Side-chain changes in a nanobody against a Microvirga DUF2147 protein

The starting design is a 121-residue nanobody (VHH), modelled with all three CDRs against the strands and loops of a DUF2147 domain-containing protein from Microvirga. All structures and binding effects here are computed predictions, not experimental measurements.

Target sequence: MKSLPLAAFGLSLLMGVAYAQALDPSGTYLSESGETRVRIAKCGQVYCGTIISTQGDARDVNNPDANLRGRSLVGVQMISNIEPSGNGFTGQLYNYKDGKTYTGKMSFAGKSMQLSGCVLGGLICRSQTWAKLN

Starting binder: QVQLVESGGALVQPGGSLRLSCAASGFDFSLIAMRWYRQAPGKEREWVAGINGYDSATKYEDSVKGRFTISRDDARNTVYLQMNSLKPEDTAVYYCAKPGDDIFGPPYYYWGQGTQVTVSS

The predicted pose of the binder on its target:
């Protein structure tokens, strides 16, 4: 009669928990072009990405809400509700260049973030690599 | 209105050197990644070199690595391409490029008018 020891099963569970706790997306990220910096930080139980710099005194001129079009882009939450999903993160991604919100997919690799914006339930995506500055 | 003006293109013999310049205006230059592209007759425009604004880190297309050097002068809003050990296959119109920041649109660039580099014996 060959049964697996209970200690081997317990060790596998501990390794799974350690993987979940190792992912911290927090940081300052620079867009591929260098025009936009975004700070990702915890906001409540999830993460949020807030614009901290843009080219010049850029305003939210393409926002669908006309009352918001005069606001500075600095302080706008570009990425909201960032939370684990599979081997990466998902969230809502506001593109201030066209005023639309997309499904965001993010993966983090040490010095960079792969940021994807998706439509049609994730069937059509475009991606950029953002540099992690700190 | 973004403006990019290239200069320094010339006819040179193989093994020669040239320094290209790109004067930029109409945007806040210091954080913007800048790039050089080239287009040979009958070919698609291809990336040659890039330089980051933030850390001035550089990257090169493999065939120019070790021969070409990209640099920037933020006080003069200018990008340079020093080209050494020039070969006939380096013959092209060279373009300075500023990328756009549109995550979900087609990739786009602001281009200069270009400067002709001709390498022939």
């Amino acid at each position: 009669m060959k049964s697996l020891p209970l200690a081997a099963f317990g060790l596998s569970l501990l390794m799974g928990v350690a993987y979940a706790q190792a992912l911290d997306p927090s940081g300052t990220y620079l867009s591929e072009s260098g025009e936009t910096r975004v700070r990702i930080a915890k906001c409540g139980q999830v993460y949020c990405g807030t614009i901290i710099s843009t080219q010049g005194d850029a305003r939210d001129v393409n926002n669908p809400d006309a009352n918001l079009r005069g606001r500075s882009l600095v302080g706008v939450q570009m990425i909201s509700n960032i939370e684990p999903s599979g081997n990466g993160f998902t969230g809502q991604l506001y593109n201030y260049k066209d005023g639309k919100t997309y499904t965001g997919k993010m993966s983090f690799a040490g010095k960079s973030m792969q940021l994807s914006g998706c439509v049609l339930g994730g069937l059509i995506c475009r991606s950029q690599t953002w540099a992690k500055l700190n | 209105q973004v403006q990019l003006v290239e200069s320094g293109g010339a006819l040179v013999q193989p093994g020669g050197s040239l320094r290209l310049s790109c004067a930029a205006s109409g945007f806040d230059f210091s954080l913007i990644a800048m790039r050089w592209y080239r287009q040979a007759p009958g070919k698609e425009r291809e990336w040659v070199a890039g330089i980051n604004g933030y850390d001035s880190a550089t990257k090169y297309e493999d065939s120019v690595k070790g021969r070409f050097t990209i640099s920037r002068d933020d006080a003069r809003n200018t990008v340079y391409l020093q080209m050494n050990s020039l070969k006939p296959e380096d013959t092209a119109v060279y373009y300075c490029a500023k990328p756009g920041d549109d995550i979900f649109g087609p990739p786009y660039y602001y281009w200069g008018q270009g400067t002709q580099v001709t390498v022939s014996s």

Numbering is sequential along each chain, with no antibody scheme. In CDR1, the backbone of D28 hydrogen-bonds to target Q55, I32 rests against target G34, E35 and Q55, and A33 shares a backbone-to-backbone hydrogen bond with target S33. In CDR2, Y54 lies on target L30 and L133.

In CDR3, K98 forms a salt bridge with target E35, and P99 sits against target S33. Binder D101 hydrogen-bonds to target S31 and T36 while pressing against the similarly charged E35. Binder F104 nestles among target L93, N95, Y102 and G117. Each trial changes the best design so far, called the incumbent.

1. Following Y54V+D101N+F104Y, the binder is predicted to bind more weakly. The changes remove the ring lying on target L30 and L133, neutralize the carboxylate bonded to target S31 and T36, and add a hydroxyl to the ring beside target L93 and Y102. No reliable pose emerges, and the loss cannot be assigned to any one change.

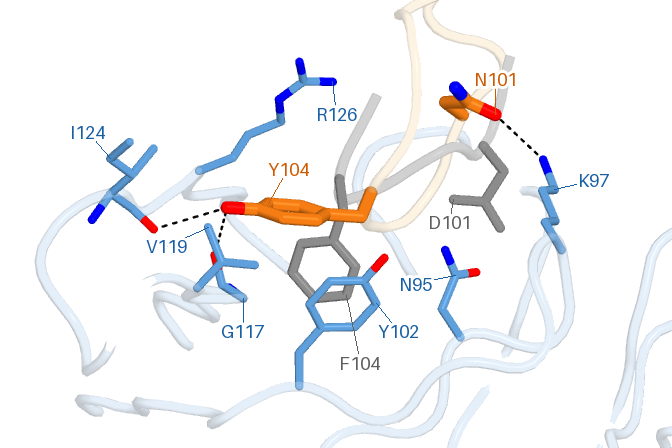
F104Y and D101N near target N95, K97, Y102, G117 and R126, with old side chains gray, new ones orange and target residues blue. In every panel, a dashed line is a polar contact in that particular model; the discussion ignores those that don't recur across predictions.

2. With L31K+Y54W+G105L, the prediction is looser binding. Binder L31 only grazes target S33 and G34 beforehand, as G105 does target R126. The variant adds a charge to CDR1, a larger ring to CDR2 and a side chain in place of a flexible CDR3 glycine. Any of these might disturb the fit, but the pose is too uncertain to say which.

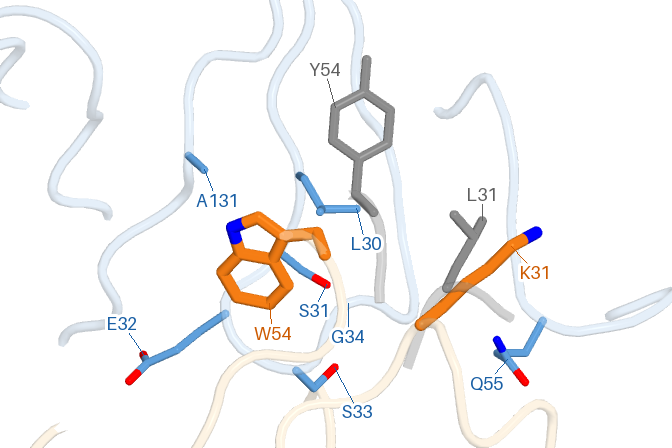
Y54W and L31K with target L30, S31, E32, S33, G34, Q55 and A131.

3. In models of the complex, the D28G variant binds less favorably than the incumbent. D28 reaches target Q55 through its backbone, which glycine could also do, yet the variant has no dependable pose. One possibility is that the aspartate side chain helps shape CDR1, while glycine leaves it too mobile.

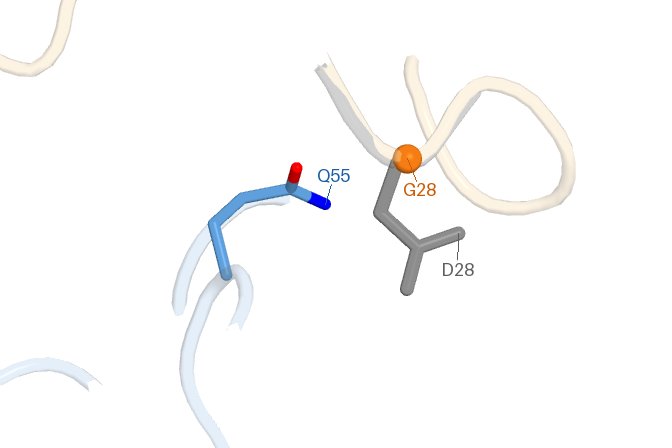
D28G laid onto the earlier design's pose, beside target Q55.

4. The D28H form is expected to grip the target less tightly. Its placement is uncertain, so the fate of the bond to target Q55 is unknown. Histidine lacks glycine's flexibility, so mobility alone cannot explain both losses. A short polar side chain may simply suit this part of CDR1 better.

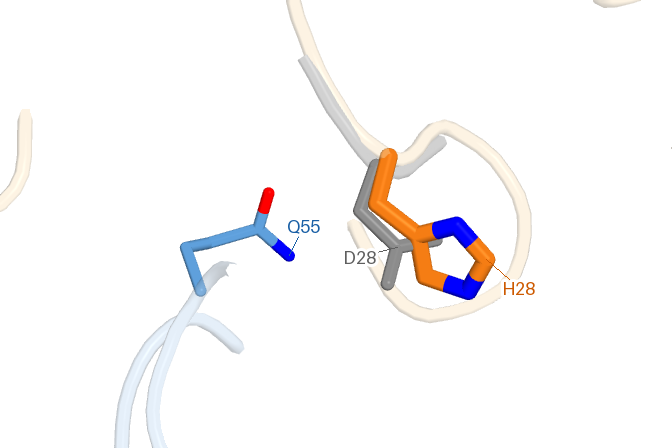
D28H laid onto the earlier design's pose, beside target Q55.

5. Modelling P99N suggests essentially unchanged binding. Proline's packing against target S33 gives way to a light touch on S33 and E35. Elsewhere, binder L31 meets target L30, D102 meets target K97, and the D101 backbone bonds to target E35. These gains may offset the lost packing, and the incumbent stays.

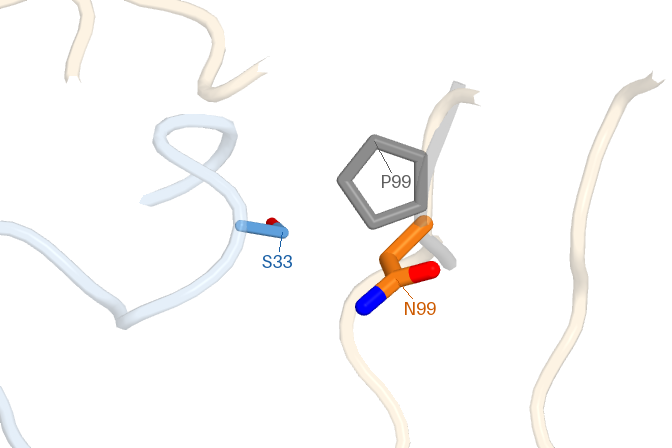
P99N next to target S33.

6. Compared with the incumbent, D28Q+D101I+F104Y produces far looser predicted binding. Isoleucine cannot make the side-chain hydrogen bonds that D101 offers target S31 and T36, which is a plausible cost. However, binder position 28 also lengthens and F104 gains a hydroxyl, and there is no trustworthy pose to help separate the effects.

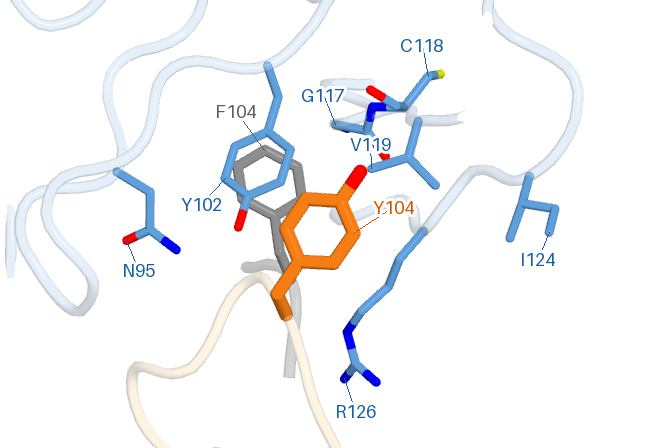
F104Y among target N95, Y102, G117, C118, V119, I124 and R126.

7. Following A33S+G100K+D102G, the binder is predicted to bind about as strongly as before. The new serine keeps the main-chain bond to target S33, and K100 only brushes target S33 and E35, forming no salt bridge. Where D102 skims target N95 and Q128, G102 bonds to Q128 through its backbone. The D101 backbone also bonds to target E35, but these additions bring no clear benefit, and the changes are not kept.

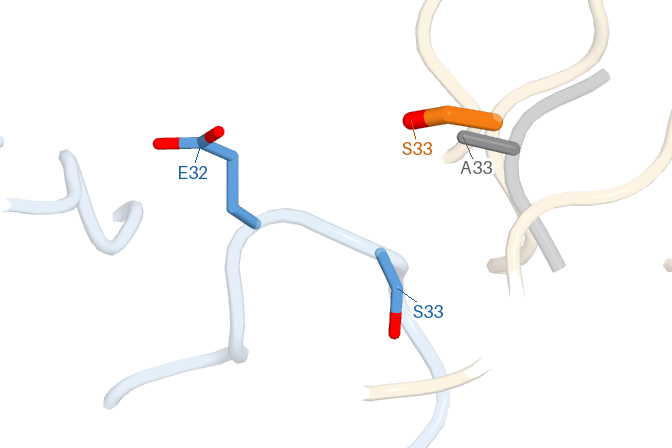
Binder change A33S beside target E32 and S33.

8. For D28T+G100I+I103L, the prediction is tighter binding, and this becomes the incumbent. T28, short and polar like aspartate, retains the backbone bond to target Q55. I100 makes only glancing contact with target S33, E35 and K97. L103 settles against target L93 and Q128, where isoleucine just skims M78, R126 and Q128. Binder D101 also trades its packing against target E35 for a backbone hydrogen bond. A better seated CDR3 could explain the gain, but no single change can take the credit.

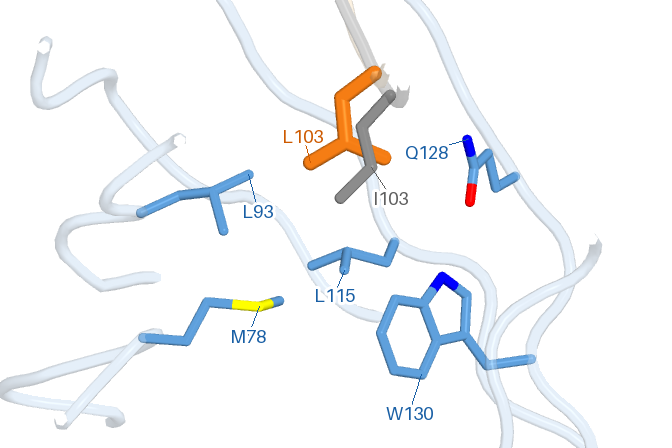
I103L among target M78, L93, L115, Q128 and W130.

9. In models of the complex, the Y54I variant binds far less favorably than the incumbent. Y54 now covers target L30, A131 and L133, a hydrophobic patch on the strands. Isoleucine is hydrophobic too, yet gives no reliable pose, suggesting that the patch needs the reach or flat face of tyrosine.

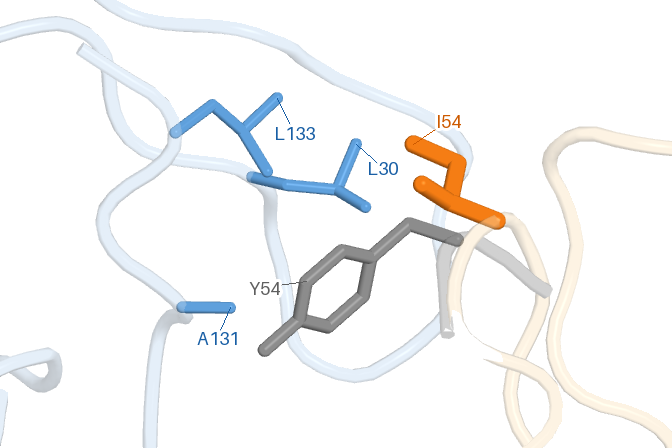
Y54I laid onto the earlier design's pose, with target L30, A131 and L133.

10. The Y54V form is expected to grip the target far less tightly. Valine is smaller still and probably cannot span target L30, A131 and L133, although the variant cannot be placed with confidence. This isolates one change from trial 1 and shows that it is costly by itself, at least in this incumbent.

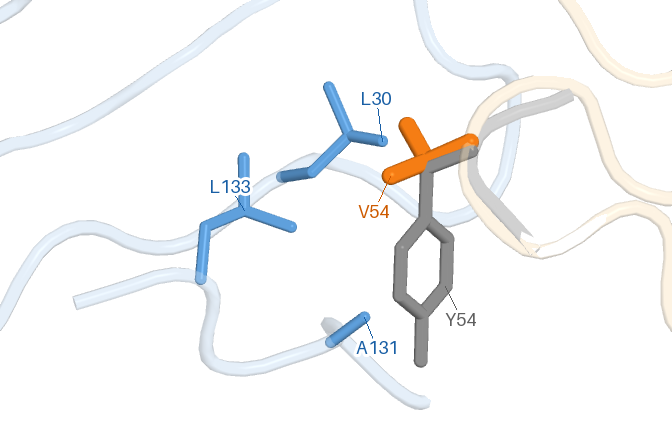
Y54V laid onto the earlier design's pose, with target L30, A131 and L133.

11. Modelling D102T suggests better binding, and the change is carried forward. In the incumbent, D102 bonds to target Q128 through its backbone, whereas T102 uses its side chain. Neighboring L103 moves from target L93 to Y96. A small hydroxyl group able to donate or accept a hydrogen bond plausibly suits the glutamine amide, and the repacking may contribute.

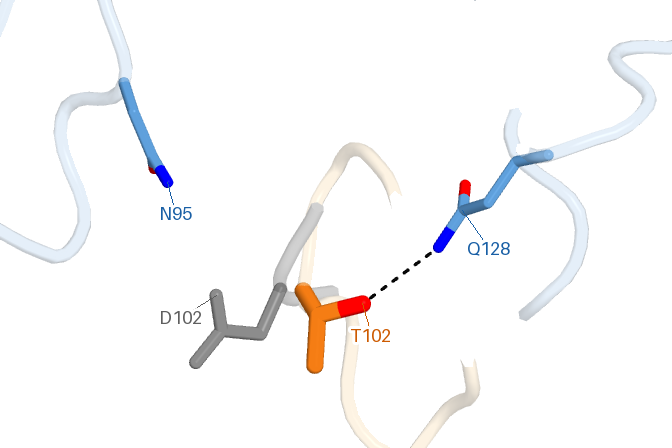
D102T with target N95 and Q128.

12. Compared with the incumbent, Y54M produces far looser computed binding. Methionine is long and flexible, but no convincing pose shows it replacing tyrosine on target L30, A131 and L133. Together with isoleucine and valine, it suggests that an aliphatic chain is a poor substitute for the broad, rigid ring.

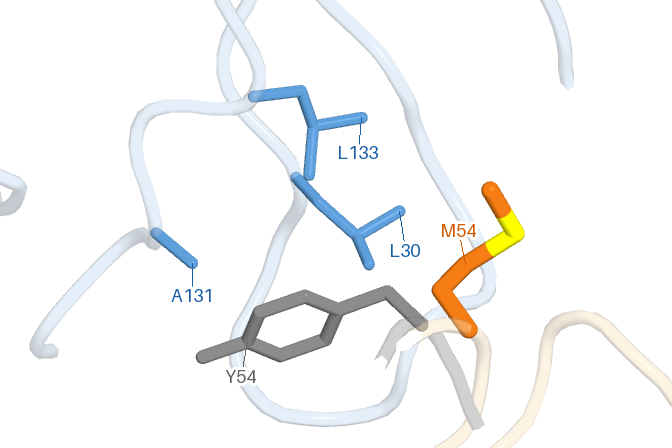
Y54M laid onto the earlier design's pose, with target L30, A131 and L133.

13. Following L103W, predicted binding is about as strong as before. In the incumbent, L103 contacts target M78, N95, Y96, K97 and W130, with a backbone bond to W130. Tryptophan keeps M78 and N95 and reaches target L93, L115, S116, G117 and Q128. It bonds to the target L115 backbone, while its own backbone bonds to target R126. Binder D101 gains contacts with target S33 but loses its bonds to E35 and T36, and F104 loses target L93. The large ring seems to gain at its neighbors' expense, so leucine stays.

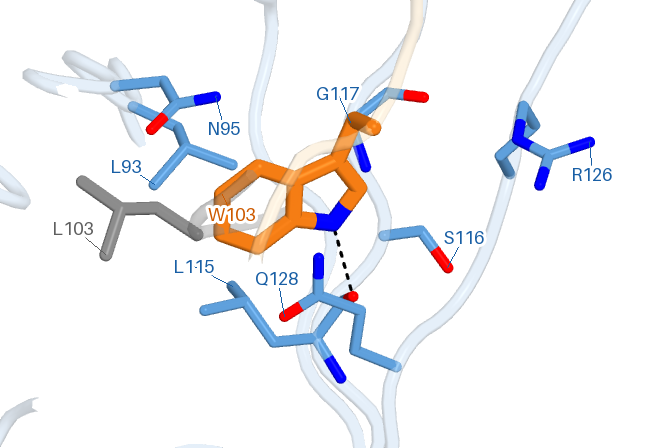
L103W with the old binder laid onto the new pose, showing target L93, N95, L115, S116, G117, R126 and Q128.

14. The L103I form is predicted to grip the target more tightly and becomes the incumbent. Isoleucine keeps target M78, N95, Y96 and W130, including the backbone bond, and exchanges K97 for T36. Binder D101 adds packing against target S33. Branching nearer the backbone may fit this site better. The change restores the starting residue, which now makes much fuller contact, so its fit appears to depend on the surrounding sequence.

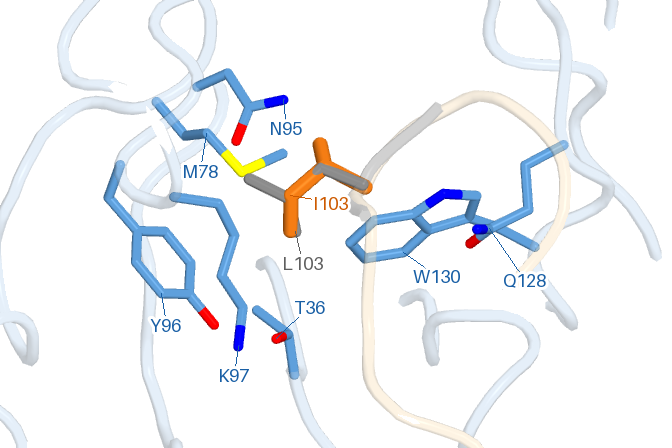
L103I among target T36, M78, N95, Y96, K97, Q128 and W130.

15. In models of the complex, the Y54V variant of this incumbent binds far less favorably. The pose shifts: V54 keeps target A131 but leaves L30 and L133 for K111 and S112. Binder T28 loses its bond to target Q55, and I32 slides from target G34 and E35 onto S33. Target E32 gains contact with binder A33 and a salt bridge to binder R35, apparently too little to compensate. Tyrosine may therefore help hold CDR1 in place as well, and it is retained.

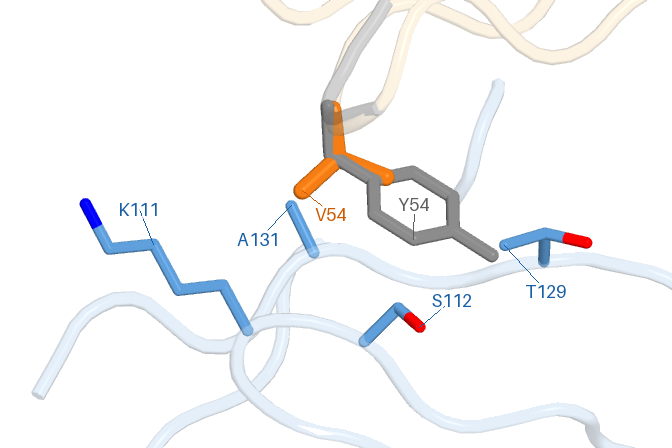
Y54V with the old binder laid onto the new pose, showing target K111, S112, T129 and A131.

The best design overall comes from trial 14 and differs from the start by D28T+G100I+D102T. It is predicted to bind far better than the start, with a confidently modelled interface.

Final binder: QVQLVESGGALVQPGGSLRLSCAASGFTFSLIAMRWYRQAPGKEREWVAGINGYDSATKYEDSVKGRFTISRDDARNTVYLQMNSLKPEDTAVYYCAKPIDTIFGPPYYYWGQGTQVTVSS

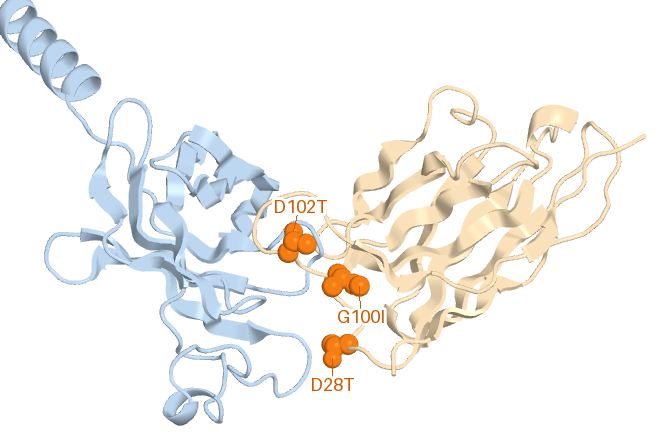
The whole final complex, with the target pale blue, the binder pale orange and the side chains that differ from the start as orange spheres.

For this target, the predictions favor two hydrophobic anchors and a polar hold on the target's S31 to T36 segment. One anchor is binder Y54 on target L30, A131 and L133. The other pairs binder I103, against target M78, Y96 and W130, with F104, against target L93, N95 and Y102. The polar hold comes from the binder's A33 backbone, the K98 salt bridge and the D101 hydrogen bonds, with I32 packed alongside. A short polar residue appears to suit binder position 28, and threonine at 102 supplies a hydroxyl for target Q128. Binder I100 is compatible with this fit, though its own contribution is unresolved.

The predictions argue most strongly against aliphatic replacements for binder Y54, and also against glycine or histidine at 28. Tryptophan at 103 offers no net gain over leucine, while isoleucine does. Binder D101 and F104 are changed only in combinations, all predicted to bind more weakly, so keeping the carboxylate and the plain phenyl ring is the cautious choice.